The target is a STAS domain-containing protein from Blastopirellula.

Target sequence: MNLETENQPLEVVLSVTGKTFINGVEALLDAHLRRLCSQERCARSVRIVAGEECRFDHVAEIFRVCRHWGVADISLAS

Starting minibinder sequence: QEEAEALFRDNGPASFFKREFLASPEARLRIEGDDRYLYFRDREGKRWMVHFRLENGRLRLQEIEQLQ

Predicted structure:
């Protein structure tokens, strides 16, 4: 999975309450990225998926966490 | 305003930023070559700068900065 999805972005779905979901399962993004990076399988890119009802400060927090763990390519989708 | 709408018409990031951007009375878009700098105030009063760069026909998110 990790090797074959290396070119696909990690999709992080933000709920209106500020929760994050990865592959349909709620996850703490900071812990998830820490685990990936410690195994040298850091996501090369992250795509943040947020609906129009989501608060921008939650989006900014996801961006900050991604940058903290060295994600180089971050995009936003809705 | 029309230029901002054209810039964000076809992208998911544009949809999200379009609503926040158009709802902000202080919203401004600055274009410098391939760089796009969006300034707006969110619904809770915080001020932001969002930097996109146009690369290969797509807007790539470069920076999000809270201004205050």
């Amino acid at each position: 999975m990790n090797l074959e999805t290396e070119n696909q972005p990690l999709e992080v779905v933000l709920s209106v309450t500020g929760k994050t979901f990865i592959n349909g399962v709620e996850a703490l993004l900071d812990a998830h990225l820490r685990r990936l990076c410690s195994q040298e399988r850091c996501a090369r890119s992250v795509r943040i998926v947020a609906g129009e009802e989501c608060r921008f400060d939650h989006v900014a927090e996801i961006f900050r966490v991604c940058r903290h763990w060295g994600v180089a390519d971050i995009s936003l989708a809705s | 305003q029309e230029e901002a709408e054209a810039l964000f018409r076809d992208n998911g990031p544009a949809s999200f930023f379009k609503r926040e951007f158009l709802a902000s009375p202080e919203a401004r878009l600055r274009i410098e070559g391939d760089d796009r700098y969006l300034y707006f105030r969110d619904r809770e009063g915080k001020r932001w700068m969002v930097h996109f760069r146009l690369e290969n026909g797509r807007l790539r998110l470069q920076e999000i900065e809270q201004l205050q």

All structures and outcomes below are computed predictions, and none is an experimental result.

## Step 1: G12H, F40Y and I64G

The variant with G12H, F40Y and I64G probably binds far less strongly than the starting design. The binder's Ile64 originally rests against target Phe56, Ala60 and Phe63, its Phe40 also meets Phe56, and its Gly12 grazes target Ser78. The variant cannot be placed reliably on the target. Stripping away the isoleucine side chain plausibly leaves a hydrophobic patch uncovered, but the substitutions are not separated here. The starting design remains the parent sequence.

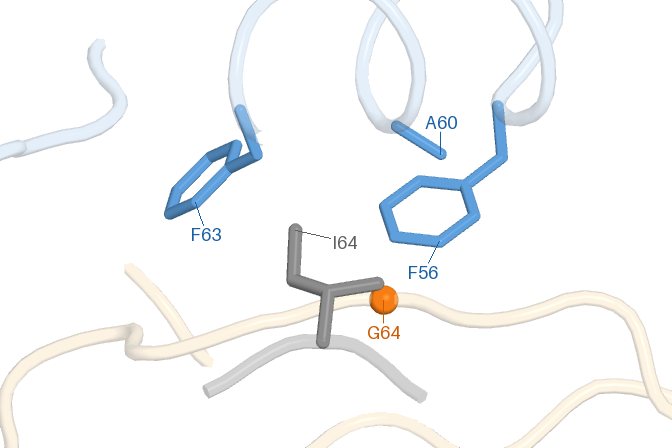
I64G, with the old side chain in gray, the new residue in orange, and target Phe56, Ala60 and Phe63 in blue. Only one of the repeated predictions is pictured each time, with dashes for its possible hydrogen bonds; some don't hold up in repeat predictions, and the text doesn't count them.

## Step 2: F17L

In this model, F17L appears to leave the binder better at binding the target. Phe17, in the binder's second helix, touches target Phe56 and Leu76, while leucine keeps only Phe56. A smaller aliphatic side chain may fit more comfortably beside that ring, though the contacts alone do not explain the gain. F17L joins the parent sequence.

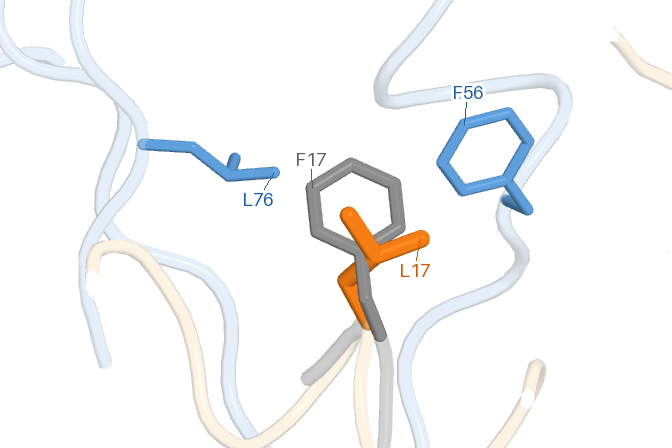
F17L with target Phe56 and Leu76.

## Step 3: I64L

For I64L, the prediction is weakened binding relative to the parent sequence. Both isomers reach from the binder's fourth strand to target Phe56, Ala60 and Phe63, so no lost partner accounts for it. Beta-branched isoleucine generally suits strands, and its shape may match this helical surface better. Ile64 stays.

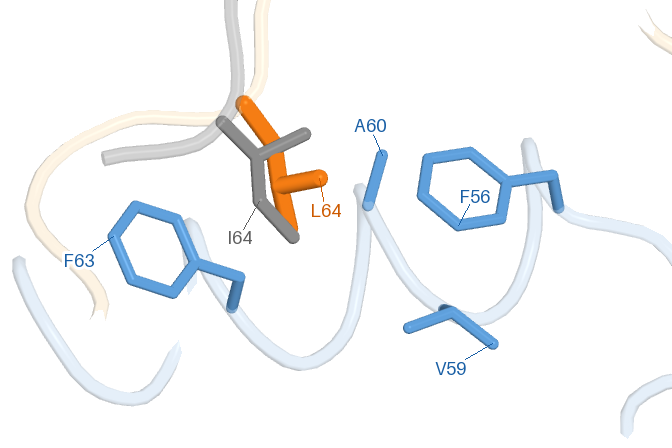
I64L with target Phe56, Val59, Ala60 and Phe63.

## Step 4: W48M

The expected effect of W48M is that binding gets weaker. Trp48, on the binder's third strand, spreads across target Phe56, Asp57 and Ala60, whereas methionine reaches only Phe56. The salt bridges from binder Glu44 to target Arg55 and binder Lys46 to target Asp57 also disappear. The broad indole ring may both cover the surface and hold those neighbours in position, and it is retained.

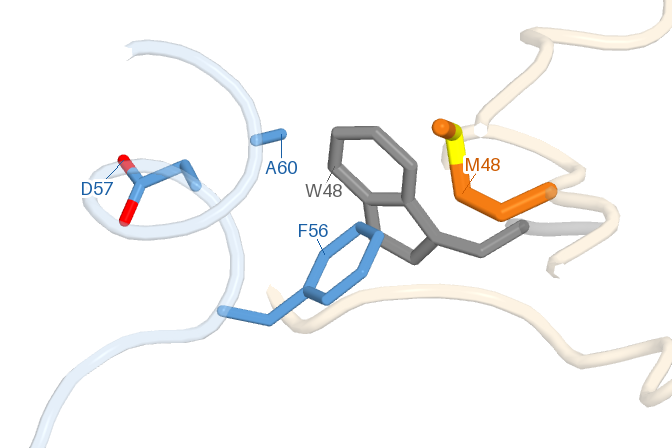
W48M with target Phe56, Asp57 and Ala60.

## Step 5: Q62I

The Q62I variant's predicted binding is on par with that of the parent sequence. Position 62, on the binder's fourth strand, hydrogen bonds to target Arg67 through its backbone with either residue. That probably explains why exchanging a polar side chain for a hydrophobic one matters so little here. The substitution is not kept.

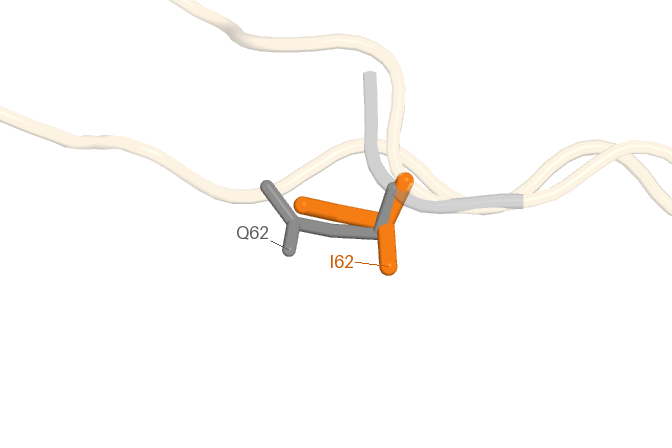
Q62I, with no target residue close enough to draw.

## Step 6: L29V

The L29V variant is predicted to bind about as strongly as the parent sequence. Neither side chain on the binder's first strand makes lasting contact with the target. A hydrogen bond appears elsewhere, from binder Arg43 to the backbone of target Glu52, without evident benefit. The binder keeps Leu29.

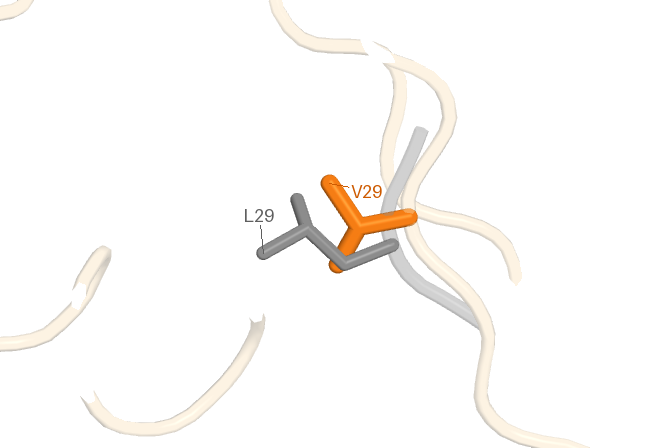
L29V, with no target residue within drawing range.

## Step 7: F16V, Q62M and E63D

In this model, F16V, Q62M and E63D together appear to improve binding. In the binder's second helix, Phe16 contacts target Ala50, Phe56 and Val59; valine gives up Val59 and picks up the target's loop residues Glu52 and Cys54. Binder Met62 preserves the backbone bond to target Arg67, while the shorter Asp63 loses the salt bridge that glutamate makes to that arginine.

Binder Ser15 also settles against target Glu52, and binder Arg60 bonds to the backbone of target Ala72. The smaller valine may let the helix sit closer to the target loop, but the credit belongs to the set. All three enter the parent sequence.

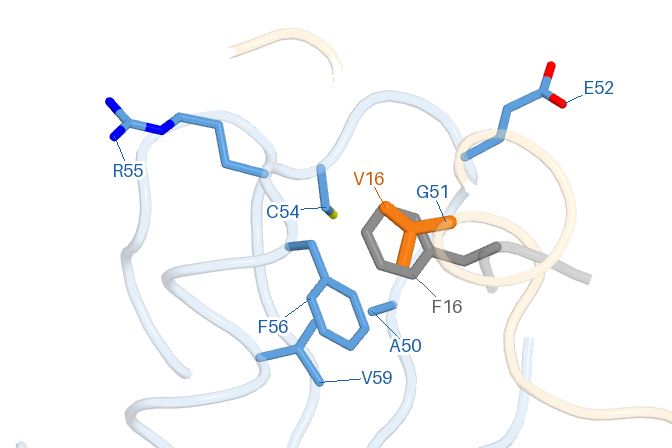
F16V with target Ala50, Glu52, Cys54, Phe56, Val59 and their neighbours.

## Step 8: A14V, R43P and L61S

For A14V, R43P and L61S together, the computed call is greatly weakened binding. Leu61, on the binder's fourth strand, nestles against target Phe63, Ile74 and Leu76 and shares a backbone hydrogen bond with Ile74. Serine holds none of this. In the binder's loops, Val14 keeps target Leu76 but loses Ala77, and Pro43 drops the arginine's faint contact with target Glu53 and Cys54. Losing the leucine anchor seems the likeliest cause, although it is not isolated. The parent sequence stands.

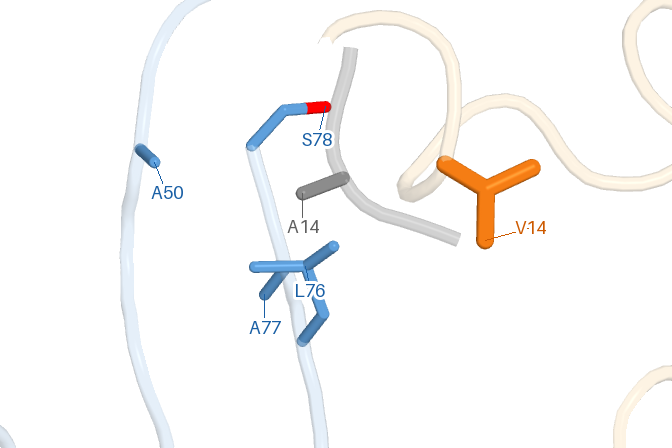
A14V with target Ala50, Leu76, Ala77 and Ser78.

## Step 9: S15R, R60V and M62V

The expected effect of S15R, R60V and M62V is that binding gets neither stronger nor weaker. Binder Ser15 touches target Glu52 and bonds to its backbone; arginine instead lies along target Gly51, Glu52 and Ser78, with a backbone bond to Ala50. Meanwhile, the new valines at binder positions 60 and 62 give up hydrogen bonds to target Ala72 and Arg67, respectively. Gains and losses may cancel, and none of the substitutions is kept.

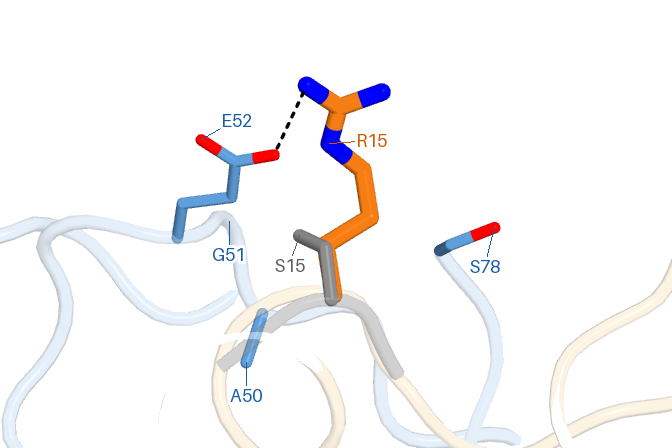
S15R with target Ala50, Gly51, Glu52 and Ser78.

## Step 10: F40Y

With F40Y alone, modelled binding is weaker than that of the parent sequence. Phe40, on the binder's second strand, sits against target Phe56, but tyrosine only skims it. Binder Ala14 also loses target Leu76, and binder Ser15 and Val16 no longer rest against target Glu52. The added hydroxyl may be hard to accommodate in this nonpolar spot, nudging the binder out of place. Phe40 stays.

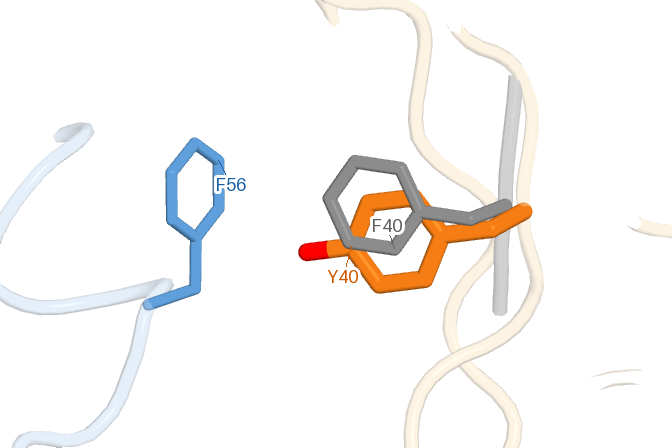
F40Y with target Phe56.

## Step 11: D42L

The D42L variant is predicted to bind less strongly. Either residue on the binder's second strand only brushes target Phe56, so the extra hydrophobic surface buys no real packing. Elsewhere, binder Ala14 slips off target Leu76, and binder Val16 and Arg19 lose packing with target Glu52. The aspartate may help shape the binder's adjoining loop, which would make the effect indirect. The substitution is dropped.

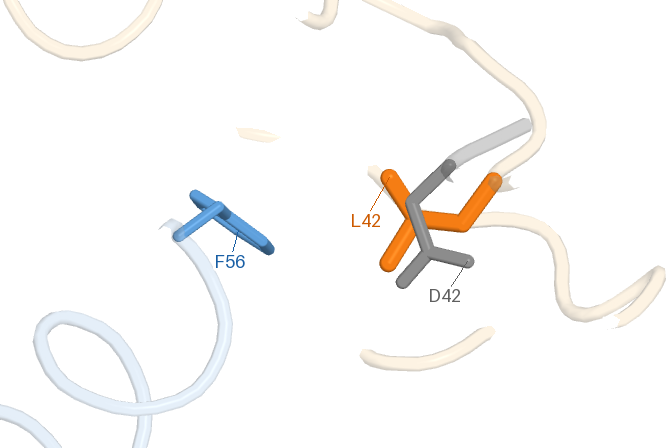
D42L with target Phe56, the old binder superimposed on the new pose.

## Step 12: E20D

In this model, E20D appears to make the binder better at holding the target. Glu20, in the binder's second helix, has no persistent target contact, and aspartate only just reaches target Phe56. Binder Arg43 gains a hydrogen bond to the backbone of target Cys54. With the charge unchanged, the shorter side chain may help by letting nearby groups settle against the target loop. E20D is carried into the parent sequence.

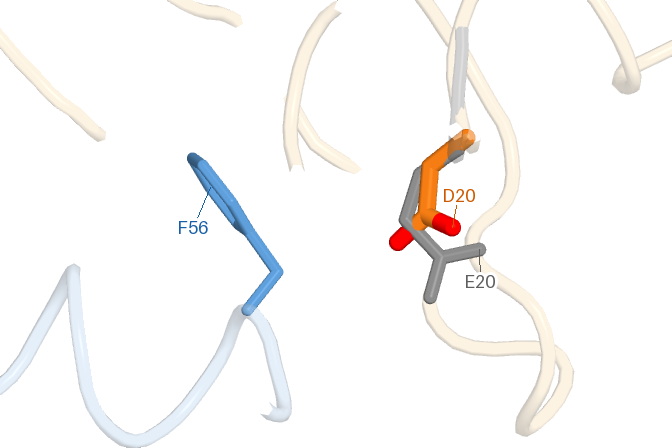
E20D with target Phe56.

## Step 13: M62L

For M62L, the prediction is weakened binding relative to the parent sequence. Binder Met62 now lies only lightly against target Phe63 and Arg67, and leucine restores the backbone bond to Arg67. However, binder Arg19 and Arg43 both lose their salt bridges to target Glu53. Those distant losses may outweigh the gain, though how leucine would cause them is unclear. Met62 is retained.

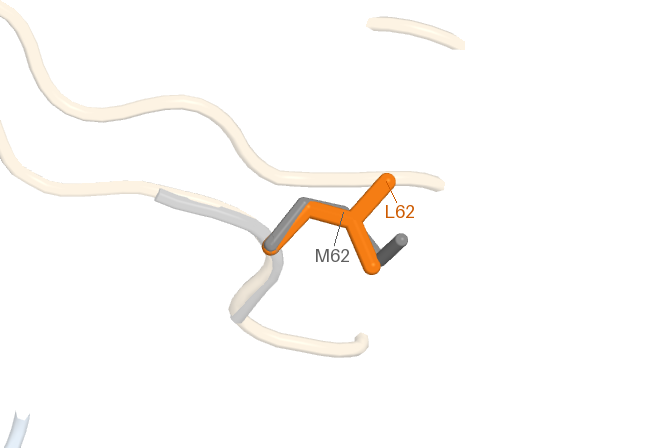
M62L, with no target residue near enough to show.

## Step 14: R43K, R60K and L61F

The expected effect of R43K, R60K and L61F is that binding gets much weaker. At binder position 43, a salt bridge to target Glu53 and a bond to the Cys54 backbone give way to a bond to the Glu53 backbone. Binder Lys60 trades the bond to target Ala72 for a salt bridge with Asp73.

Binder Phe61 keeps target Phe63 and Ile74 and adds Ser75 and Leu76, but loses the backbone hydrogen bond with Ile74. Its bulk may pry the strands apart, although this step alone cannot assign the blame. The parent sequence is unchanged.

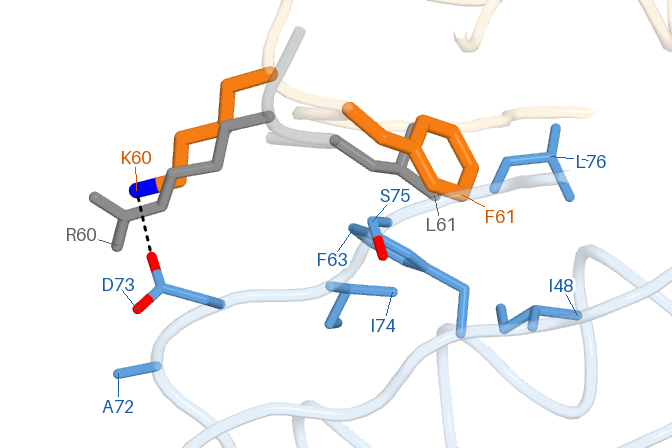
L61F and R60K with target Ile48, Phe63 and Ala72 through Leu76.

## Step 15: F40E, R43K and D63E

The variant combining F40E, R43K and D63E has weaker predicted binding than the parent sequence. Binder Glu40 loses the phenylalanine's contact with target Phe56, and binder Lys43 loses the arginine's links to target Glu53 and Cys54. Binder Glu63 recovers its salt bridge to target Arg67, and binder Asp20 engages target Phe56, but these do not make up the difference. A charge beside the aromatic ring is a plausible liability. None of the three is adopted.

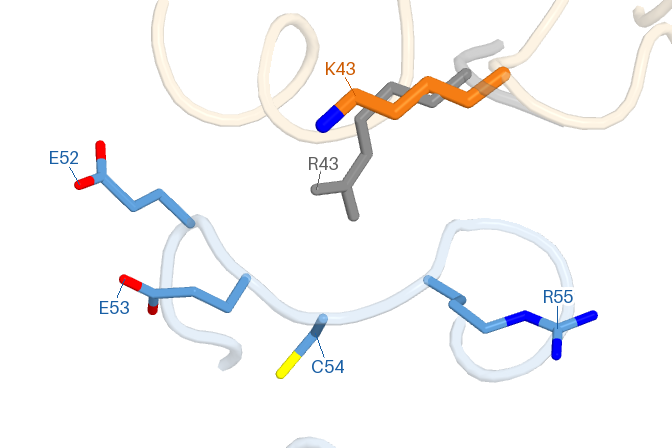
R43K with target Glu52, Glu53, Cys54 and Arg55.

## Step 16: I64P

The I64P variant is expected to bind less strongly. Proline still meets target Phe56, Ala60 and Phe63, but contacts shift elsewhere: binder Ala14 leaves target Leu76 and Ala77, while binder Val16 gains target Ala50 and Val59. Proline restricts the backbone and lacks an amide hydrogen, so it may distort the fourth strand and tilt the binder. Ile64 stays.

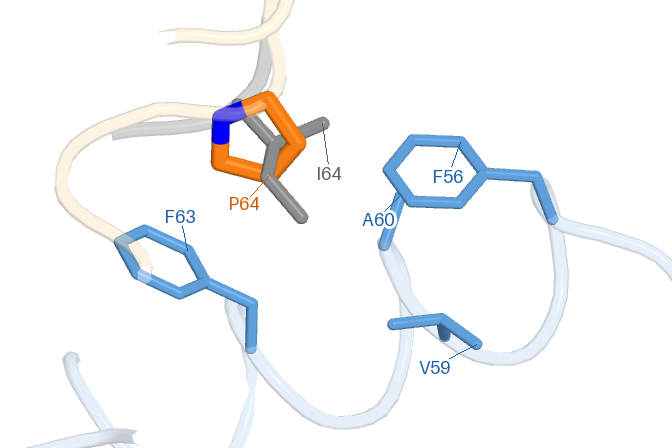
I64P with target Phe56, Val59, Ala60 and Phe63.

## Step 17: L61F

In this model, L61F alone appears to leave the binder far worse at binding the target. The ring keeps target Phe63 and Ile74 and adds Leu76, yet the backbone bond to Ile74 is lost again, as are binder Ala14's contacts with target Leu76 and Ala77. This substitution is therefore enough to produce a large drop like that in step 14. The site probably cannot hold phenylalanine while the backbones stay paired, and the binder keeps Leu61.

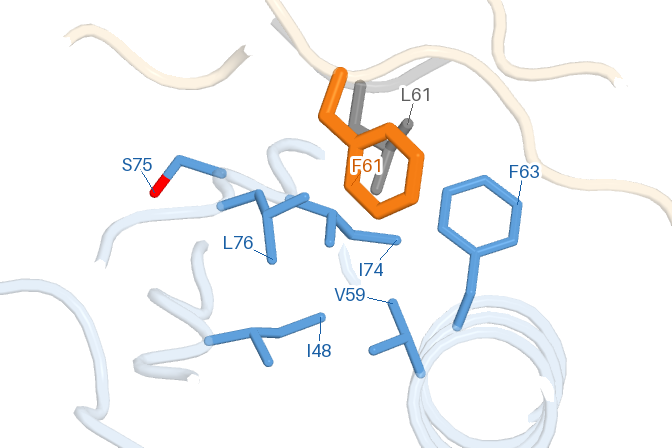
L61F with target Ile48, Val59, Phe63, Ile74, Ser75 and Leu76.

## Step 18: P13S

For P13S, the computed call is essentially unchanged binding. Pro13, in a binder loop, grazes target Leu76, and serine makes similarly slight contact with Leu76, Ala77 and Ser78. Small packing gains elsewhere come with the loss of binder Ala14's contact with target Ala77. This peripheral position does not seem to need proline's rigidity, but the parent sequence stays as it is.

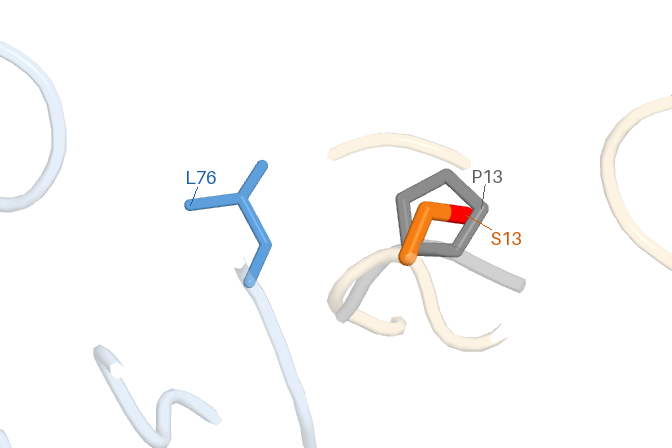
P13S with target Leu76.

## Step 19: F40I

The predicted effect of F40I is that binding gets weaker. Isoleucine has no stable contact with the target, whereas the binder's Phe40 reaches target Phe56. Binder Glu44 also loses its packing against target Arg55. Hydrophobicity alone seems insufficient here, and the reach or flat face of the ring probably matters. Phe40 is kept.

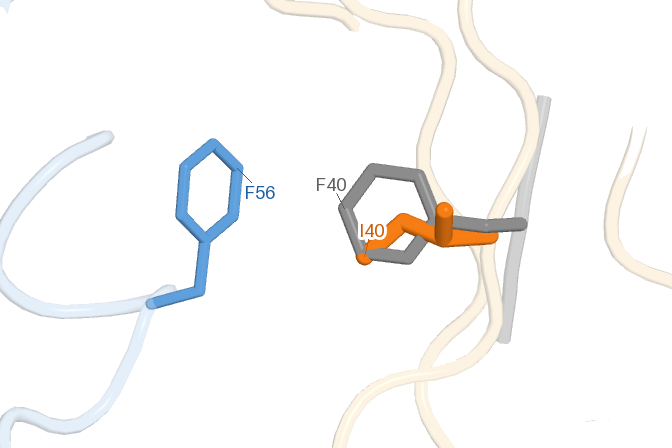
F40I with target Phe56.

## The resulting design

The best design overall is the parent sequence established in step 12, carrying F16V, F17L, E20D, Q62M and E63D. It is predicted to bind far better than the starting design, and its interface is modelled with confidence.

Final sequence: QEEAEALFRDNGPASVLKRDFLASPEARLRIEGDDRYLYFRDREGKRWMVHFRLENGRLRLMDIEQLQ

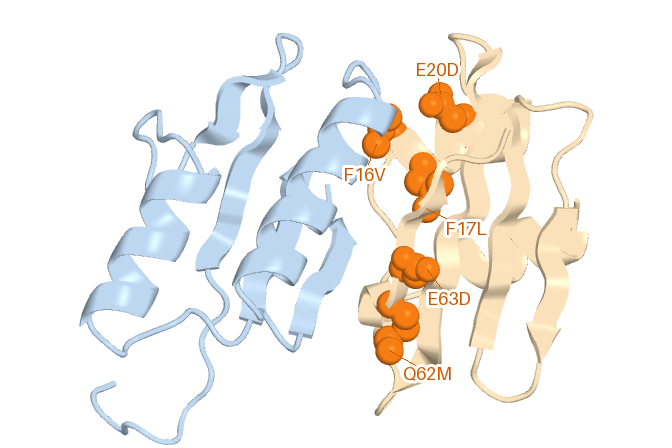
The whole final complex, with the target in pale blue, the binder in pale orange and the side chains that differ from the start as orange spheres.

## What this target wants

The predictions favor a closely fitted hydrophobic cover over target Phe56, Ala60 and Phe63. The binder surrounds Phe56 with Leu17, Phe40, Trp48, Val50 and Ile64. Among the residues tried, that means an unmodified phenyl ring at 40, a broad aromatic at 48 and a beta-branched aliphatic at 64. Binder Leu61 provides a second anchor, apparently the right size to touch target Phe63 while its backbone pairs with target Ile74.

In the binder's second helix, the predictions favor smaller side chains: Leu17 and Asp20 individually, and Val16 as part of a set. Around the core, the preferred design matches charges, with binder Arg19 and Arg43 facing target Glu53, binder Glu44 facing target Arg55, and binder Lys46 facing target Asp57. It also keeps binder Ala14 against target Leu76 and Ala77, and binder Ser15 against target Glu52, contacts that many poorer variants lose. Binder positions 13 and 29 tolerate the substitutions tried.

The predictions argue against a bulky ring at binder position 61, a polar or shorter side chain at 40, methionine at 48, proline at 64, and leucine at 42, 62 or 64. Serine at 61 and glycine at 64 are also suspect, though each appears only in combination. Added contact is no guarantee of better predicted binding, especially when it costs the backbone pairing with target Ile74.